The surface covered by this nanobody was a stretch of β-strands and an adjoining loop on a lipocalin-like domain-containing protein from Parabacteroides, with aromatic, aliphatic and charged side chains lying close together.

Target sequence: MFGKWQLQKVEASGNVQNVDTVYFNFEHSLFMYQVYVTEIDSFRHQYGYNTLEGEKTLLLELENDPRPISKFLPYTDWNSSKQTYTIDKLESKQLILSREGKTYTFRKF

Starting nanobody: QVQLQESGGGLVQPGGSLRLSCAASGTIFDESELGWYRQAPGKERELVASIYGGTEIDYAESVEGRFTISRDNVKNTLYLQMNSLKPEDTAMYYCRDFFTKSWGQGTQVTVSS

In silico complex, binder last:
Amino acid sequence: MFGKWQLQKVEASGNVQNVDTVYFNFEHSLFMYQVYVTEIDSFRHQYGYNTLEGEKTLLLELENDPRPISKFLPYTDWNSSKQTYTIDKLESKQLILSREGKTYTFRKF
Amino acid sequence: QVQLQESGGGLVQPGGSLRLSCAASGTIFDESELGWYRQAPGKERELVASIYGGTEIDYAESVEGRFTISRDNVKNTLYLQMNSLKPEDTAMYYCRDFFTKSWGQGTQVTVSS
Repeated sequence: MFGKWQLQKVEASGNVQNVDTVYFNFEHSLFMYQVYVTEIDSFRHQYGYNTLEGEKTLLLELENDPRPISKFLPYTDWNSSKQTYTIDKLESKQLILSREGKTYTFRKF
Repeated sequence: QVQLQESGGGLVQPGGSLRLSCAASGTIFDESELGWYRQAPGKERELVASIYGGTEIDYAESVEGRFTISRDNVKNTLYLQMNSLKPEDTAMYYCRDFFTKSWGQGTQVTVSS
């Protein structure tokens, strides 16, 4: 899972939303959620950790260092500092995650 | 693993200037967020300035307009230009790579008449 992954689309209830502004970054136990914010022509990002439980469960947790999580959450579809995903597919160039009826398709960036 | 080495600290009079440098070794310098923190005696370490990419710069309110952060991706070096220094800027200054959570050893800045 090491490296930078760009979100390509989110699928829910038969609907597809194309997205190319969101990146998940992994390095060992480290995680960074990164979003390109069009209104300011700049990235916002938040650091945290990833934990793999078994083969299919990915736990992501954001941290307040160096900046409060509360200022970053509005750029995401998260409602807390922690999120759990199921890994539906992990290949050299494609990552598919799911949670709560949504499917997130990433490409290796 | 990123390694960080600060330099450029010293004793300077109020109103003076210093330029701090942080030499980084590692393969991720040009894609990383880097920053300067400072810690005065008896206080918590506080963020002074950060830079992500070439243009995503933030400053603590207390230093904005006086300090300038920059990076040289050829030399793998982070800079902090400190102008109009005040006694309250006296602290140990640390370089940090935010993703790897690496710290340098620090360089002392003392502003005193």

Every statement about binding here rests on the scoring of predicted structures, with nothing measured. Residues are numbered sequentially along each chain, not by an antibody scheme. Each step was compared with the parent sequence, meaning the best design up to that point.

Step 1, Lys101Pro in CDR3, ranked far worse than the starting nanobody. Lys101 had lain against target Tyr49 and formed a salt bridge with target Glu63, whereas the variant could not be placed reliably. Proline removes the charge and restricts the backbone, and either could have been responsible.

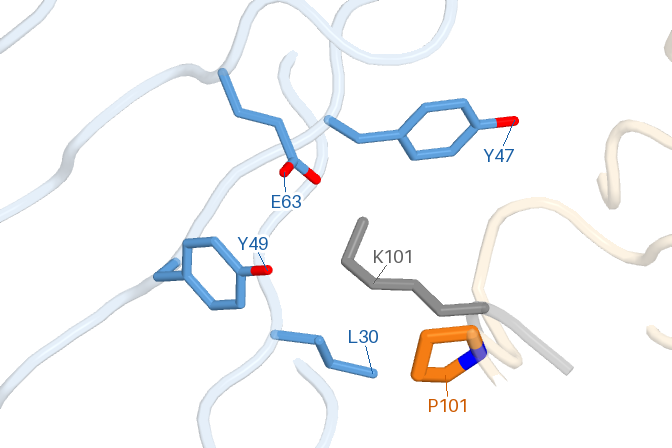
Lys101Pro laid onto the parent pose, with the old side chain in gray, the new one in orange, and target Leu30, Tyr47, Tyr49 and Glu63 in blue. Here and below, any dashes link polar atoms that lie close in one sampled model; the text follows the consensus of the predictions, so the two can differ.

Step 2, Glu33Lys in CDR1, gave a much poorer predicted binder. The glutamate had hydrogen-bonded to target His45 and Tyr47 and paired with Arg67. No trustworthy pose emerged with lysine, plausibly because it would put a positive charge beside that arginine.

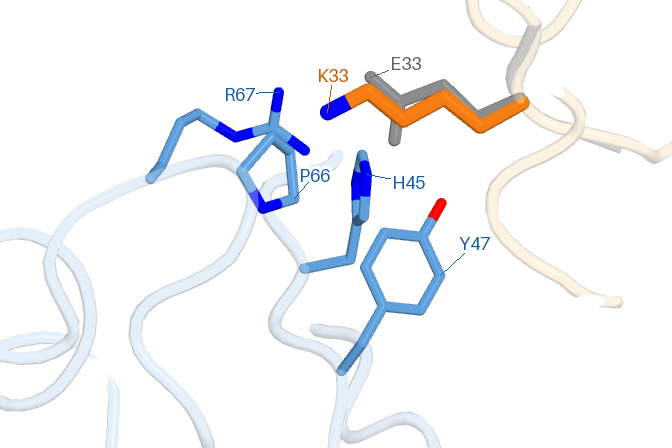
Glu33Lys laid onto the parent pose, near target His45, Tyr47, Pro66 and Arg67.

Step 3, Glu33Pro/Thr100Ser, scored far below the parent sequence and left the binding mode uncertain. Thr100 in CDR3 had only grazed target Leu30, so losing the polar network of binder Glu33 seems the likelier cause, although the substitutions were not separated.

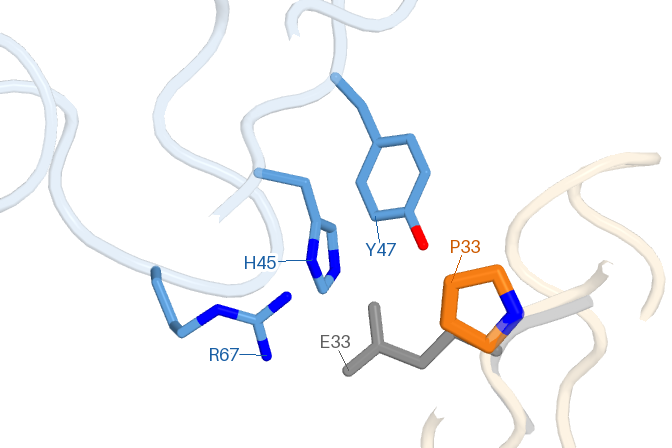
Glu33Pro overlaid on the parent pose, beside target His45, Tyr47 and Arg67.

Step 4, Phe98Leu/Phe99Trp in CDR3, was predicted to bind far better and became the parent sequence. Leucine kept the phenylalanine's contacts with target Tyr47 and Pro66. Tryptophan still covered target Glu27, Leu30, Phe31, Met32 and Tyr47, but also reached Asn25 and Phe26 and hydrogen-bonded to Glu27. In the binder framework, Tyr37 gained a hydrogen bond to target Asp65. The larger indole, with its NH donor, probably suited this broad patch, though neither substitution was tested alone.

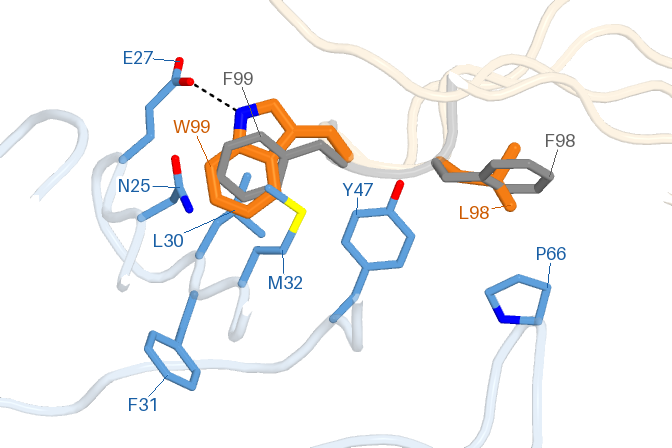
Phe98Leu/Phe99Trp among target Asn25, Glu27, Leu30, Phe31, Met32, Tyr47 and Pro66.

Step 5, Glu33Trp/Glu56Tyr, was predicted to destabilize the complex greatly, and the nanobody adopted a different pose. Binder Trp33 lay against target Tyr47, Glu63 and Pro66, without the glutamate's hydrogen bonds or salt bridge. Position 56 in CDR2 left target Ser42 for much of the patch that binder Trp99 had occupied. With the whole interface rearranged, the loss cannot be pinned on one substitution.

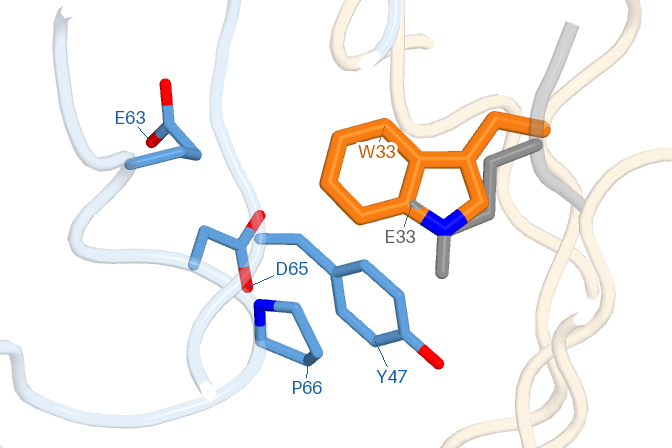
Glu33Trp with the old binder laid onto the new pose, near target Tyr47, Glu63, Asp65 and Pro66.

Step 6, Glu31Ile in CDR1, scored above the parent sequence and was carried forward. The glutamate had made no consistent contact, while isoleucine rested on target Asn25 and Met32 and its backbone hydrogen-bonded to target Tyr47. Nearby, binder Asp30 gained a salt bridge to target Lys4, and binder Glu33 now bonded to Tyr47 through its backbone. Hydrogen bonds to target Asp65 and Ser42 disappeared, but nonpolar contact with the methionine may have helped outweigh them.

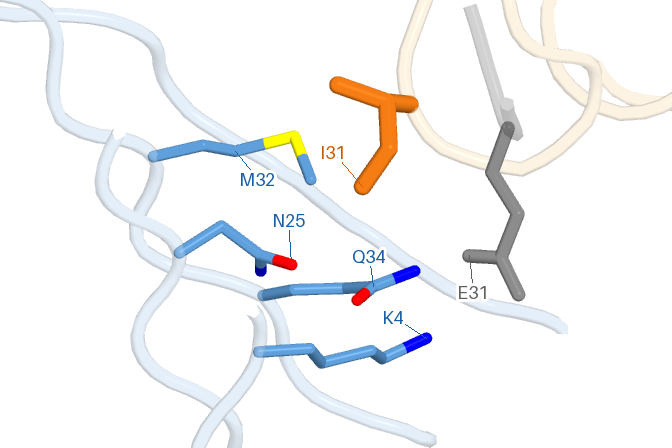
Glu31Ile beside target Lys4, Asn25, Met32 and Gln34.

Step 7, Glu56Trp/Asp58Tyr in CDR2, ranked worse. Tryptophan settled against target Arg44, His45 and Arg67, where the glutamate's contacts had been marginal. Tyr58, however, found no lasting partner, while Asp58 had formed a salt bridge with target Arg67. Binder Ile31 also lost its hold on target Met32 and Tyr47. Removing acidic groups near these arginines may have cost more than the aromatic contact returned.

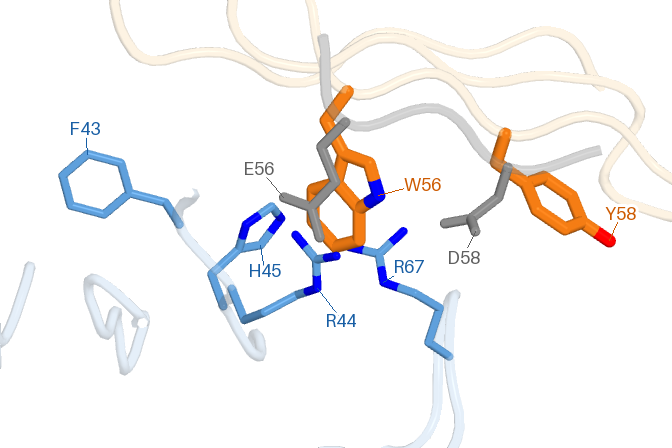
Glu56Trp/Asp58Tyr with target Phe43, Arg44, His45 and Arg67.

In step 8, Tyr52Asn in CDR2 produced a far poorer predicted binder. Tyrosine had hydrogen-bonded to target Gln34 and leaned on Phe43 and His45, whereas asparagine merely brushed His45. Although still polar, it was presumably too short to do either of the tyrosine's jobs.

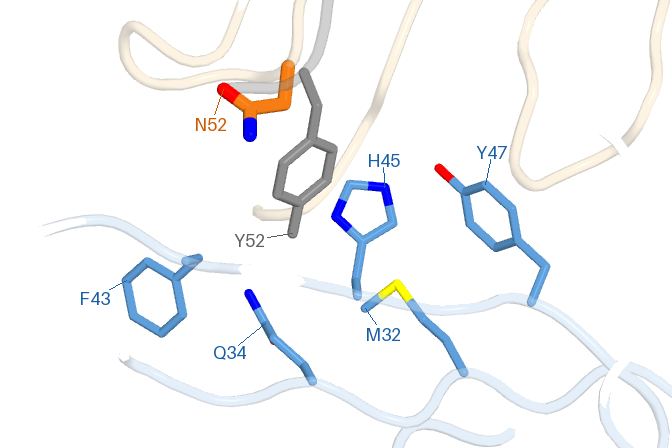
Tyr52Asn facing target Met32, Gln34, Phe43, His45 and Tyr47.

Step 9, Tyr52Ile/Glu56Tyr, scored below the parent sequence. Ile52 retained contact with target His45 but not with Phe43 or Gln34, and Tyr56 lay along target Arg44, His45 and Arg67. Binder Trp99 also lost its hydrogen bond to target Glu27. The result fits a preference for tyrosine at position 52, though the second substitution clouds that reading.

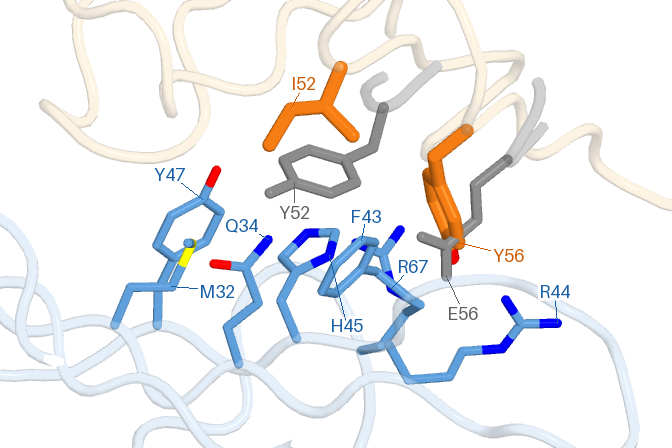
Tyr52Ile/Glu56Tyr near target Gln34, Phe43, Arg44, His45 and Arg67.

Step 10, Leu98Arg, was predicted to bind far worse. Arginine preserved the contacts with target Tyr47 and Pro66, adding a salt bridge to Asp65 and a hydrogen bond to the Pro66 backbone. Those contacts do not explain the drop. One possibility is the cost of partly burying a charge where binder Arg96 already paired with the same aspartate.

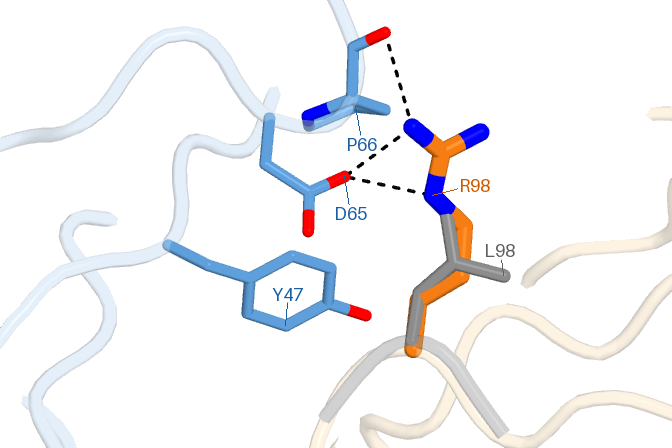
Leu98Arg against target Tyr47, Asp65 and Pro66.

With Trp99Tyr in step 11, the design ranked far worse. Tyrosine touched only target Leu30 and Tyr47, giving up Asn25, Phe31, Met32 and the hydrogen-bond partner Glu27. An aromatic ring alone was apparently not enough to span the patch.

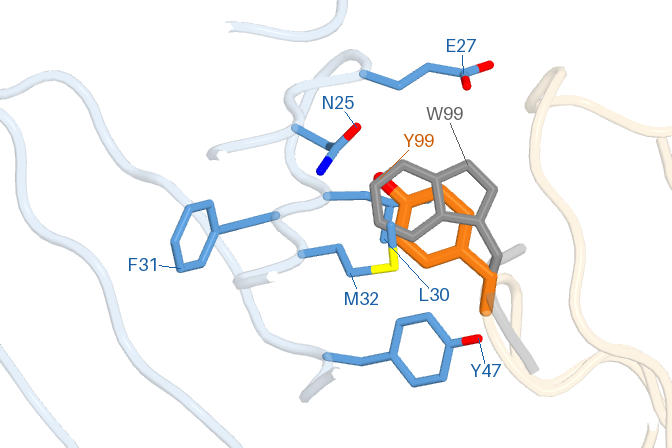
Trp99Tyr among target Asn25, Glu27, Leu30, Phe31, Met32 and Tyr47.

Step 12, Phe29Ser in CDR1, gave a better predicted binder and was kept. Neither side chain engaged the target consistently, so the effect was probably indirect, perhaps through the shape of the loop. Binder Tyr37 and Glu56 regained their hydrogen bonds to target Asp65 and Ser42, respectively, and binder Lys101 reached target Leu30. The salt bridge to target Lys4 was lost, as was the packing of binder Glu33 against target His45.

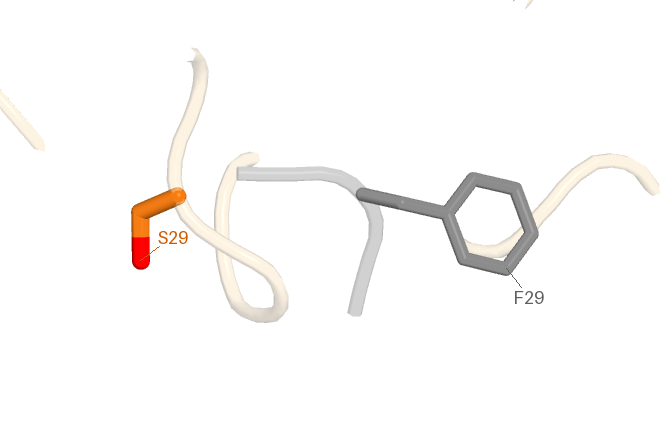
Phe29Ser with the old binder laid onto the new pose and no target residue near enough to draw.

Step 13, the reversion Ile31Glu, scored below the new parent sequence. This time glutamate did engage the target, pairing with Lys4, hydrogen-bonding to Gln34 and touching Met32. However, the backbone hydrogen bonds from binder positions 31 and 33 to target Tyr47 both vanished. Together with step 6, this suggests that isoleucine helped seat CDR1 against the strand, which extra polar side-chain contacts did not replace.

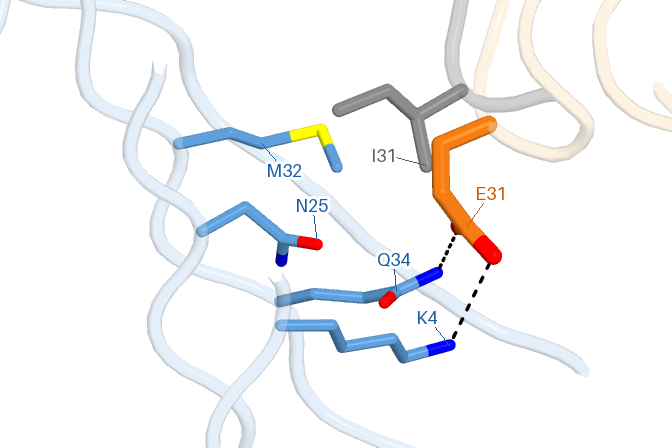
Ile31Glu beside target Lys4, Asn25, Met32 and Gln34.

Step 14, Gly54Asp in CDR2, ranked about level with the parent sequence and was not retained. Neither residue made a persistent contact with the target, consistent with a position that contributed little to the interface.

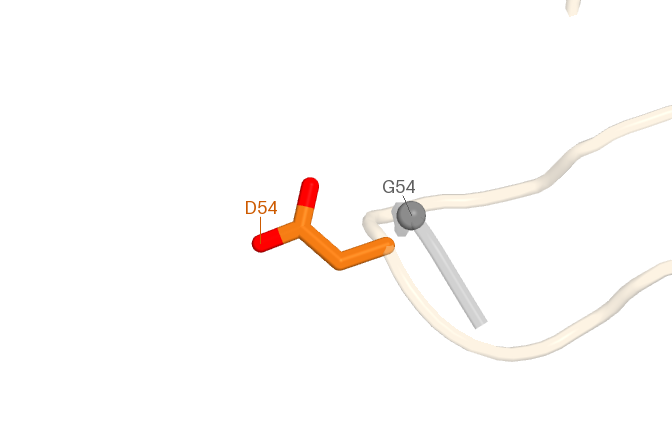
Gly54Asp, with no target residue close enough to show.

Step 15, Trp99Arg, was predicted to destabilize the complex severely. Arginine formed a salt bridge with target Glu27 and still met Leu30 and Tyr47, but no longer reached Asn25, Phe31 or Met32. As with tyrosine, reduced coverage is the likely reason, and a complementary charge did not compensate.

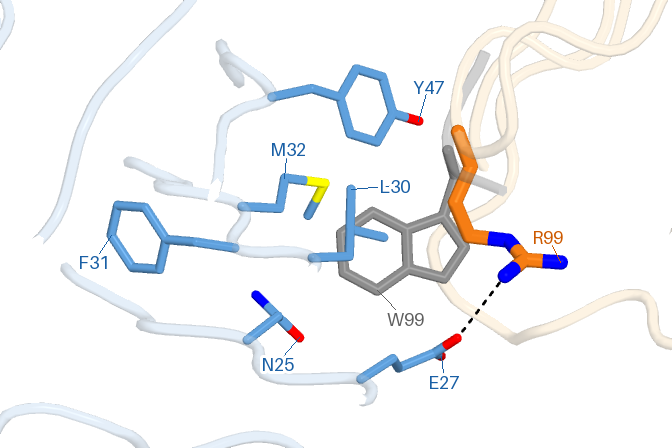
Trp99Arg among target Asn25, Glu27, Leu30, Phe31, Met32 and Tyr47.

In step 16, Arg96Asp in CDR3 was predicted to bind worse. The arginine's salt bridge to target Asp65 disappeared, and aspartate found no regular partner. A short acidic side chain would be expected to suit that acidic neighbor poorly.

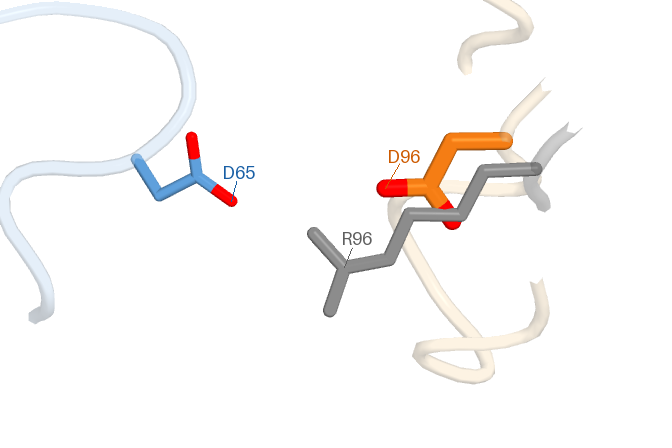
Arg96Asp opposite target Asp65.

Step 17, Leu98Trp, scored about the same as the parent sequence, so leucine stayed. Tryptophan kept the contacts with target Tyr47 and Pro66 and added packing and a hydrogen bond at Asp65. The site evidently had room for a large residue, which points to charge more than size as the problem in step 10.

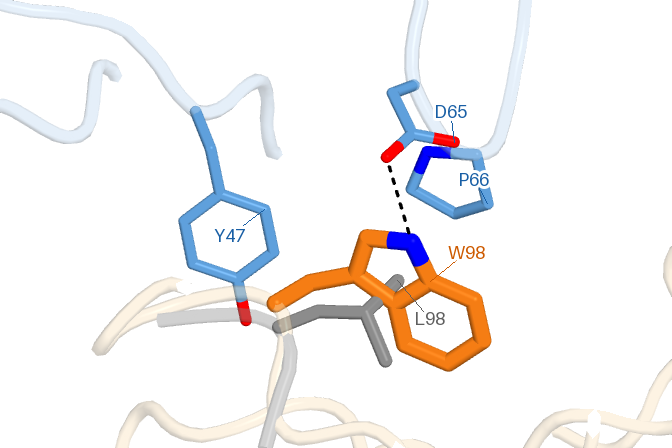
Leu98Trp against target Tyr47, Asp65 and Pro66.

Step 18, Thr100Val, left the ranking essentially unchanged and was not adopted. Both side chains only skimmed target Leu30, so exchanging a hydroxyl for a methyl group seemed to matter little.

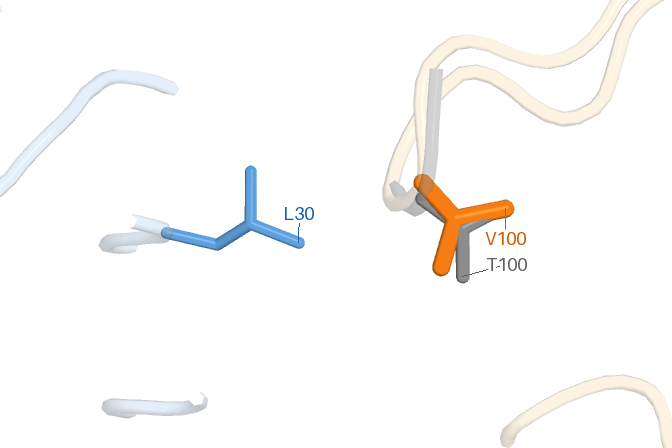
Thr100Val next to target Leu30.

The best design overall was the one from step 12, carrying Phe29Ser/Glu31Ile/Phe98Leu/Phe99Trp. It ranked far better than the starting nanobody, and its interface was predicted with confidence.

Final sequence: QVQLQESGGGLVQPGGSLRLSCAASGTISDISELGWYRQAPGKERELVASIYGGTEIDYAESVEGRFTISRDNVKNTLYLQMNSLKPEDTAMYYCRDLWTKSWGQGTQVTVSS

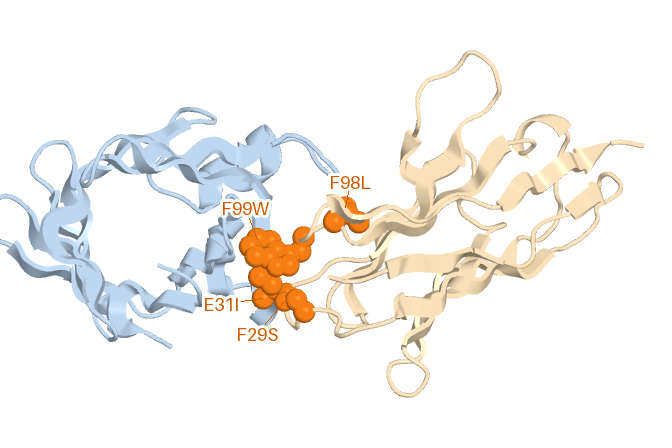
The whole final complex, with the target in pale blue, the binder in pale orange, and the side chains of Phe29Ser/Glu31Ile/Phe98Leu/Phe99Trp as orange spheres.

For this target, the predictions favored a largely nonpolar center around target Tyr47 and Met32. Binder position 99 did best with tryptophan, spanning target Asn25, Glu27, Leu30, Phe31, Met32 and Tyr47. Position 98 accepted leucine or tryptophan against target Tyr47 and Pro66, position 31 preferred isoleucine to glutamate, and position 52 preferred tyrosine, reaching target Gln34 and His45. Serine outranked phenylalanine at binder position 29 without a direct contact.

Around that center, the favored designs kept complementary charges: binder Glu33 and Asp58 toward target Arg67, binder Glu56 toward target Arg44, binder Arg96 toward target Asp65, and binder Lys101 toward target Glu63. The predictions argued against reversing the charge at binder positions 33 or 96, proline at 101, arginine at 98, and smaller side chains at 52 or 99. Replacing the binder's acidic residues with aromatics or proline also fared poorly, though only paired substitutions tested this. A new salt bridge did not pay where it came at the expense of packing or backbone hydrogen bonds.